# Designing a minibinder against a putative pterin-4-alpha-carbinolamine dehydratase

The target was a putative bacterial pterin-4-alpha-carbinolamine dehydratase.

Target sequence: MVNYETQVCTACRADAPRATQTQIEDFLHEYPNWELLESEGIPQLVRGYTFKNYAEALKFTNLVADLSEREGHHPAILLEWGKVRVSWWTHKIRGLHENDFIMSAKTDQLYNP

Starting binder sequence: GEEEEEEEELGYRPYLPMDNANELSPAELRAAIARFLRLLARLARLGRTDPEAARIFRRYANAFRRFLRRRAAQ

Co-folded model of the target and the binder:
């Protein structure tokens, strides 16, 4: 069992291998609220979070942004009234890397329903 | 178009691990499908009480049916 939420992101070289199908499926089995989606051929991990109002959603957005800056790995964040969608992928490899599992798990730790 | 509209509204489509099937041997493809079906089964169980898990299940199931149709057409 891998405790992703306690790990830190590492530098990802452009020639780093993408996460294997098995690694992705193992992650999704442990974190089933994260969805494997693609956009323009790039696989991504996506999760939506709900909140009572815009102010609470904004607070969560800022926590994710702060986390992203600390780890040096950055997501797409969509903020709506009462909702935040977070999408993780590694730009250099146009796909998923272990860093994306780490950041997805850390993003979950920020959410207090 | 209920399922297709939801996928296009988000700007995303479900990505299946076996979408690189042209790179997989038949044994690898069977293993990939088996692992994916286990994920679907988990989502189906969770979806009995979690509407978001049920929604994810439906999106993956629809994408998997499309994958099978594409393979059958080849």

All structures were predicted, and each outcome came from comparing computed interfaces, not from measurement.

## 1. p.Gly11Asp

The first design put aspartate in place of binder Gly11, a loop residue that only brushed target Glu38 and Ser39. It was predicted to bind worse than the starting binder, which remained the parent, meaning the best design so far.

No reliable binding arrangement emerged. A negative charge near target Glu38 may have been unfavorable, or the loop may have needed glycine's flexibility.

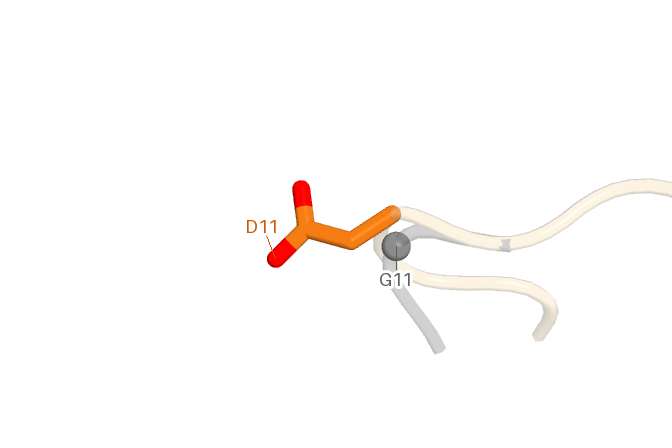
Close-up of p.Gly11Asp, with the old residue gray and the new one orange; target residues, blue in other close-ups, were too distant to be drawn. Only one of the repeated predictions is pictured each time, with dashes for its possible hydrogen bonds; the description keeps to bonds found in a majority of the models.

## 2. p.Tyr15Gly

Binder Tyr15, in the same loop, lay against target Leu36, Leu37, Glu38 and Pro43 and shared a backbone-to-backbone hydrogen bond with Leu36. With glycine there, predicted affinity was lower, and the parent was kept.

The binder's placement became uncertain. Glycine can still make backbone hydrogen bonds, so lost side-chain packing and a looser loop were the likelier causes.

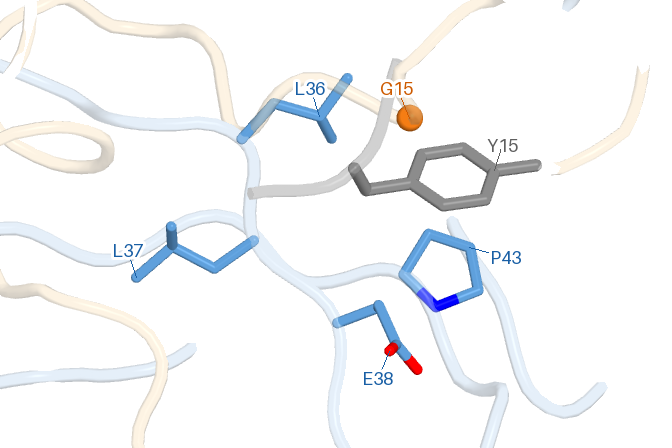
The p.Tyr15Gly design laid onto the parent's pose, with target Leu36, Leu37, Glu38 and Pro43.

## 3. p.Tyr12Gln/p.Tyr15Val

Two loop tyrosines changed together. Binder Tyr12 had touched target Leu37, Ser39, Gln44 and Arg85 and hydrogen-bonded to Gln44 and Ser87, while binder Tyr15 had covered target Leu36 through Glu38 and Pro43. The design was predicted to bind worse and was dropped.

Its modelled complex was too uncertain to interpret. Removing two aromatic rings probably cost packing surface, but neither substitution could be blamed individually.

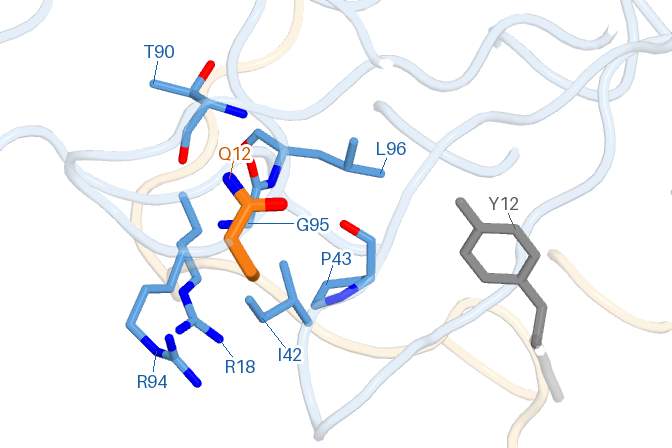
The p.Tyr12Gln substitution, with the design laid onto the parent's pose, near target residues including Arg18, Ile42, Pro43 and Arg94.

## 4. p.Pro14Ile

Isoleucine replaced binder Pro14, a loop residue resting on target Leu37. Predicted affinity fell, so the parent stayed.

The binder found no dependable position on the target. Isoleucine is hydrophobic but lacks the ring that restricts proline's backbone, which suggested that Pro14 helped shape the loop.

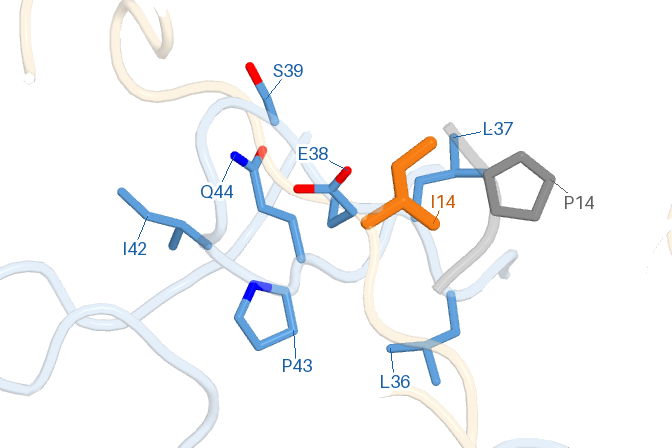
The p.Pro14Ile design superposed on the parent's pose, with target residues including Leu36, Leu37, Glu38 and Ser39.

## 5. p.Tyr15Ile

Binder Tyr15, the loop residue over target Leu36, Leu37, Glu38 and Pro43, became isoleucine. This design was predicted to bind better and became the parent.

Ile15 kept those contacts and the backbone hydrogen bond to target Leu36. Elsewhere, binder Gly11 and Arg35 gained backbone hydrogen bonds to target Ser39 and His29, respectively. Binder Arg42 moved its packing from target His29 to Pro32, and binder Arg35 stopped packing against target Glu25. A compact, branched hydrophobic side chain may have fitted this patch better, although its unchanged partners did not explain the gain.

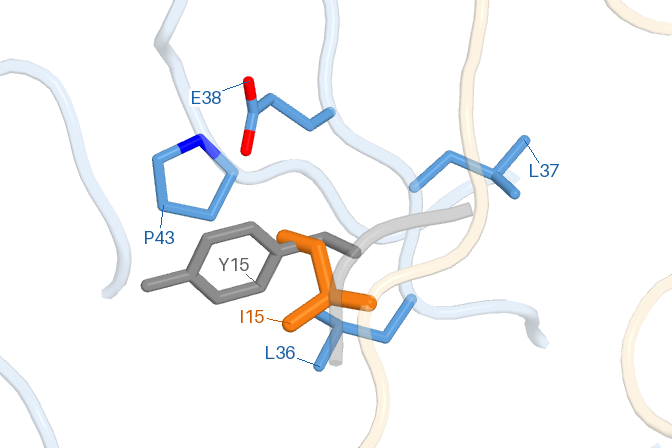
The p.Tyr15Ile substitution beside target Leu36, Leu37, Glu38 and Pro43.

## 6. p.Tyr12Glu/p.Leu39Tyr

In the new parent, binder Tyr12 contacted target Leu37, Ser39, Val46 and Arg85 and hydrogen-bonded to Ser87. Binder Leu39, in helix 1, leaned on target Leu28 and His29. With glutamate and tyrosine in their places, predicted affinity was far lower, and both were discarded.

No trustworthy pose was obtained. Trading a ring for a charge beside hydrophobic residues could have hurt, as could crowding at helix 1; the two effects were not separated.

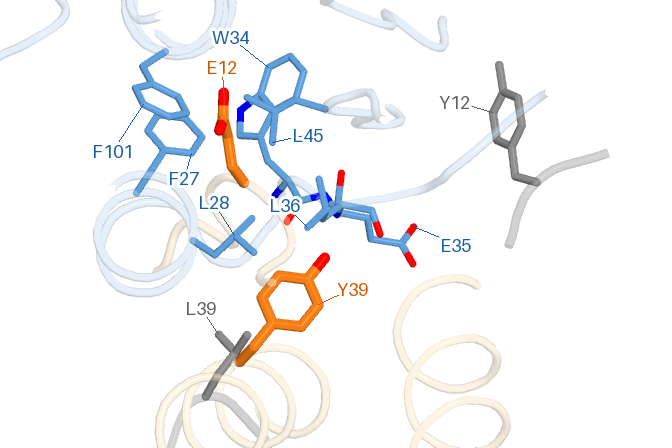
The p.Tyr12Glu/p.Leu39Tyr design laid onto the parent's pose, with target residues including Phe27, Leu28, Trp34 and Leu36.

## 7. p.Ala53Lys

Lysine replaced binder Ala53, which sat in helix 2 and only grazed target Asn33. Predicted affinity was higher, and the parent now carried both Ile15 and Lys53.

Lys53 lay against target Pro32 and Asn33 and hydrogen-bonded to Asn33. Its long hydrocarbon stem and amino tip probably spanned a gap that alanine could not. Among other adjustments, binder Leu10 gained contacts with target Leu37 and Arg85, and binder Pro17 with target Ile24, while binder Asp50 lost its hydrogen bond to target Asn33.

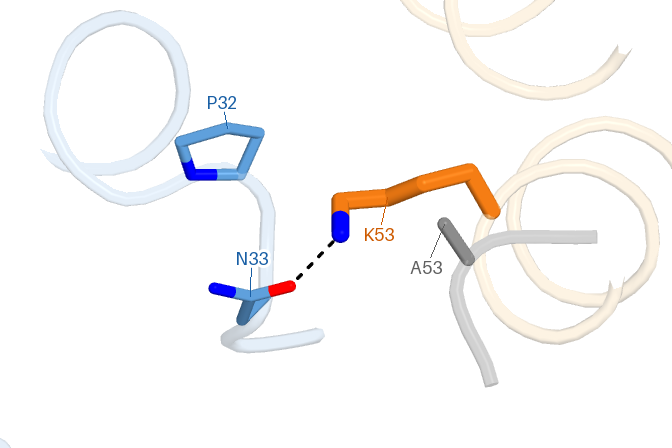
The p.Ala53Lys substitution with target Pro32 and Asn33.

## 8. p.Arg35Phe

Binder Arg35, in helix 1, now packed against target Glu25 and formed a salt bridge with it, alongside a backbone hydrogen bond to target His29. The phenylalanine design was predicted to bind far worse and was not kept.

Phe35 touched target Gln21, Glu25 and Leu36, but both polar interactions vanished and the binder shifted on the target. The new packing apparently could not make up for the lost charge pairing.

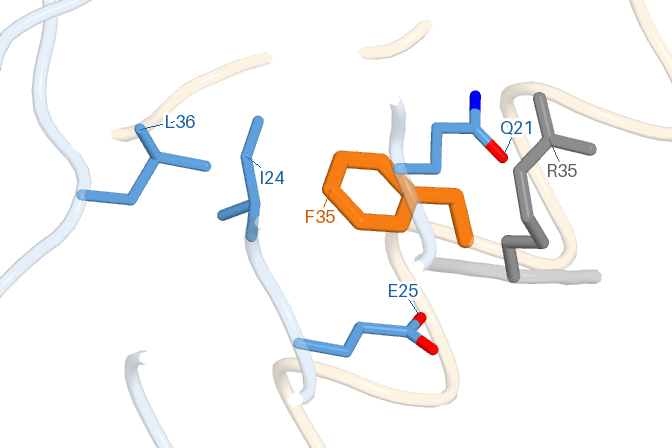
The p.Arg35Phe substitution, with the parent laid onto the new pose, near target Gln21, Ile24, Glu25 and Leu36.

## 9. p.Ile15Arg

Arginine was placed at binder Ile15, whose side chain covered target Leu36, Leu37, Glu38 and Pro43. Predicted affinity dropped sharply, leaving the parent unchanged.

Arg15 retained the backbone bond to target Leu36 and formed a salt bridge with Glu38, but no longer packed against Leu37 or Glu38. Binder Arg13 meanwhile lost its own salt bridge to target Glu38, and binder Leu10 lost its contacts with target Leu37 and Arg85. The design seemed to have merely exchanged one salt bridge for another while giving up packing.

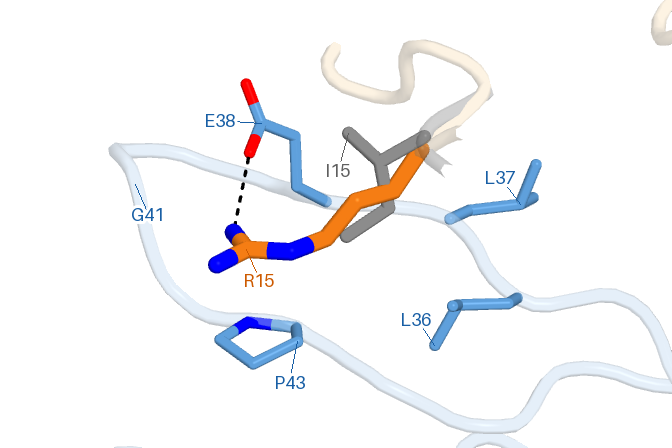
The p.Ile15Arg substitution among target Leu36, Leu37, Glu38, Gly41 and Pro43.

## 10. p.Pro14Phe

Binder Pro14, still against target Leu37, became phenylalanine. The result was predicted to bind much worse, so proline stayed.

Phe14 made only glancing contact with target Leu36. The binder moved, and its Tyr12 lost both packing with target Val46 and the hydrogen bond to Ser87. As with isoleucine, hydrophobic bulk seemed a poor replacement for proline's control of the loop.

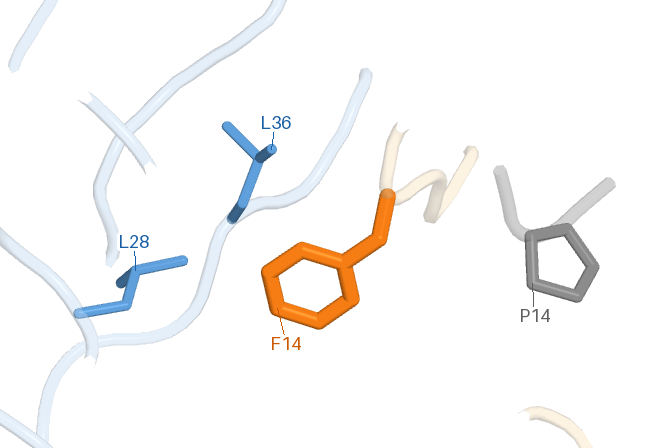
The p.Pro14Phe substitution, with the parent laid onto the new pose, beside target Leu28 and Leu36.

## 11. p.Arg35Asn

Asparagine replaced binder Arg35, the helix 1 salt-bridge partner of target Glu25. Predicted affinity was far lower, and the substitution was dropped.

Asn35 made only a hydrogen bond to target Glu25, and binder Pro17 and Tyr60 both lost packing with target Leu36. A short, neutral amide probably lacked the reach and charge that this acidic site favored.

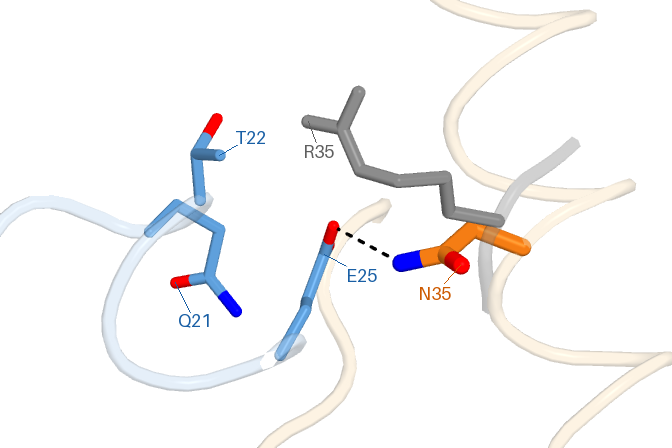
The p.Arg35Asn substitution with target Gln21, Thr22 and Glu25.

## 12. p.Ile15Tyr/p.Leu43Phe

This design restored tyrosine at binder position 15, over target Leu36 through Glu38 and Pro43. It also enlarged binder Leu43, a helix 1 residue that scarcely reached target Pro32. It was predicted to bind far worse than the parent and was set aside.

The binder could not be placed with confidence. The reversal undid the favorable substitution of design 5 and probably contributed, but Phe43 was never tested alone.

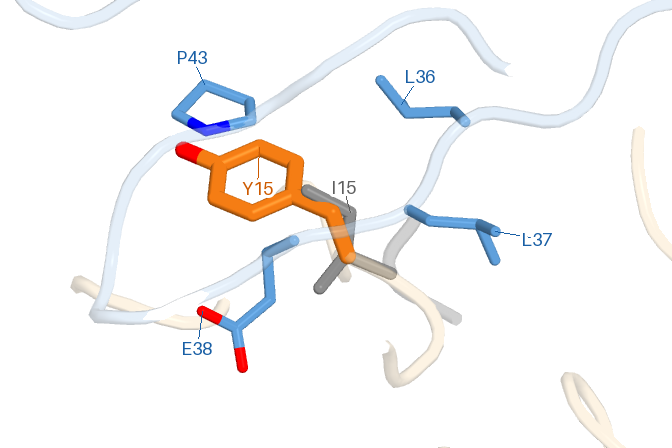
The p.Ile15Tyr substitution with target Leu36, Leu37, Glu38 and Pro43.

## 13. p.Ile56Ala

Binder Ile56, which lay against target Glu35 from helix 2, was trimmed to alanine. A large fall in predicted affinity followed, and isoleucine was retained.

The modelled arrangement was unreliable, so new contacts could not be assigned. Glutamate has a nonpolar stem, and isoleucine may have covered it while helping to seat helix 2.

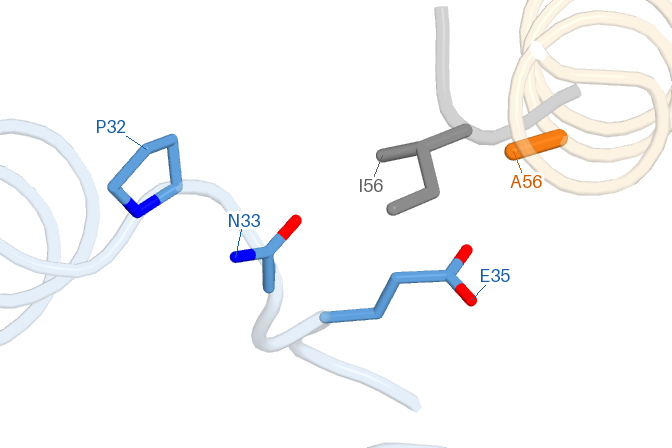
The p.Ile56Ala substitution near target Pro32, Asn33 and Glu35.

## 14. p.Ile15Phe/p.Lys53Ala

Phenylalanine replaced binder Ile15 over target Leu36 through Glu38 and Pro43, while binder Lys53, the helix 2 contact with target Pro32 and Asn33, reverted to alanine. The pair was predicted to bind much worse and was not carried forward.

Phe15 kept isoleucine's contacts, whereas Ala53 had no consistent partner. The contacts that binder Leu10 and Pro17 had gained in design 7 also disappeared. Losing lysine was thus a plausible cause, although the ring at position 15 may have added a cost.

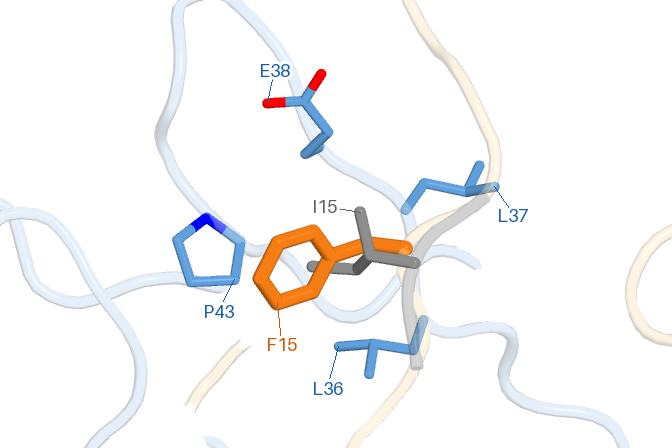
The p.Ile15Phe substitution beside target Leu36, Leu37, Glu38 and Pro43.

## 15. p.Arg35Ser

Serine took the place of binder Arg35, which contacted target Glu25 and His29 from helix 1. Predicted affinity was much lower, and the parent stood.

Ser35 hydrogen-bonded to target Glu25 and kept the backbone bond to His29, but lost the packing and salt bridge. Binder Leu10 and Tyr60 lost contacts too. All three replacements for Arg35 pointed to a preference for a long, positive side chain, without separating length from charge.

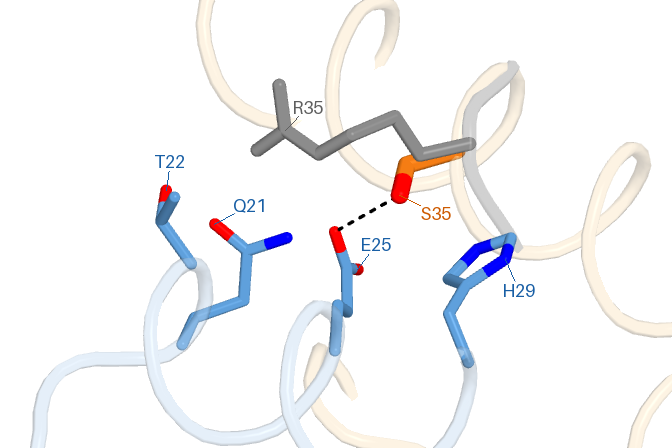
The p.Arg35Ser substitution with target Gln21, Thr22, Glu25 and His29.

## 16. p.Met18Phe/p.Ala32His

Binder Met18, a loop residue skimming target Gln21 and Glu25, became phenylalanine. Binder Ala32, which touched target Gln21 from helix 1, became histidine. The design was predicted to bind better, and both substitutions were kept.

Phe18 remained at the margin of the interface, while His32 packed against target Gln21 and Glu25 and hydrogen-bonded to Glu25. Histidine's polar ring therefore seemed the likelier contributor, but no design isolated it.

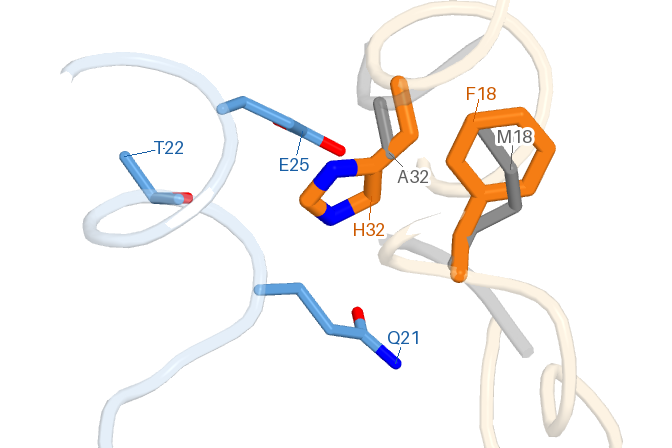
The p.Met18Phe/p.Ala32His substitutions with target Gln21, Thr22 and Glu25.

## The final design

Design 16 was the best overall, carrying p.Tyr15Ile/p.Met18Phe/p.Ala32His/p.Ala53Lys. It was predicted to bind far better than the starting binder, and its interface was modelled with confidence.

Final binder sequence: GEEEEEEEELGYRPILPFDNANELSPAELRAHIARFLRLLARLARLGRTDPEKARIFRRYANAFRRFLRRRAAQ

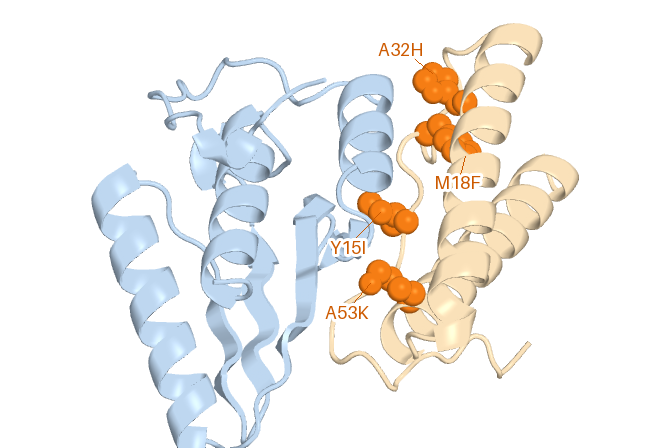
The whole final complex, with the target pale blue, the binder pale orange and side chains that differed from the start as orange spheres.

## What this target wanted from a binder

Along the target strand from Leu36 to Ser39, the predictions favored a binder loop with paired backbones and close packing. Binder Arg13 and Ile15 made backbone hydrogen bonds with target Glu38 and Leu36, respectively. Rigid proline was preferred at binder position 14 and branched, hydrophobic isoleucine at 15. Binder Tyr12 supplied aromatic packing and a hydrogen bond to target Ser87, although it was only changed in pairs.

At the target helix, the predictions favored long, positive binder Arg35, which ended in salt bridges with target Glu25 and Asp26. Binder His32, introduced together with Phe18, added a polar contact nearby, while binder Leu39 and Arg42 met target Leu28 and His29, respectively.

From target Pro32 to Leu36, the preferred helix 2 offered the reach and hydrogen bonding of binder Lys53 and the hydrophobic bulk of Ile56. Binder Arg59 formed a salt bridge with target Glu35, and binder Tyr60 hydrogen-bonded to the backbone of target Leu36, but neither was varied.

The predictions disfavored aspartate at binder position 11, large hydrophobic replacements for Pro14, glycine or arginine at 15, neutral residues at 35 and alanine at 56. They tended to favor designs that added contacts while preserving the loop's packing and the existing charge pairs.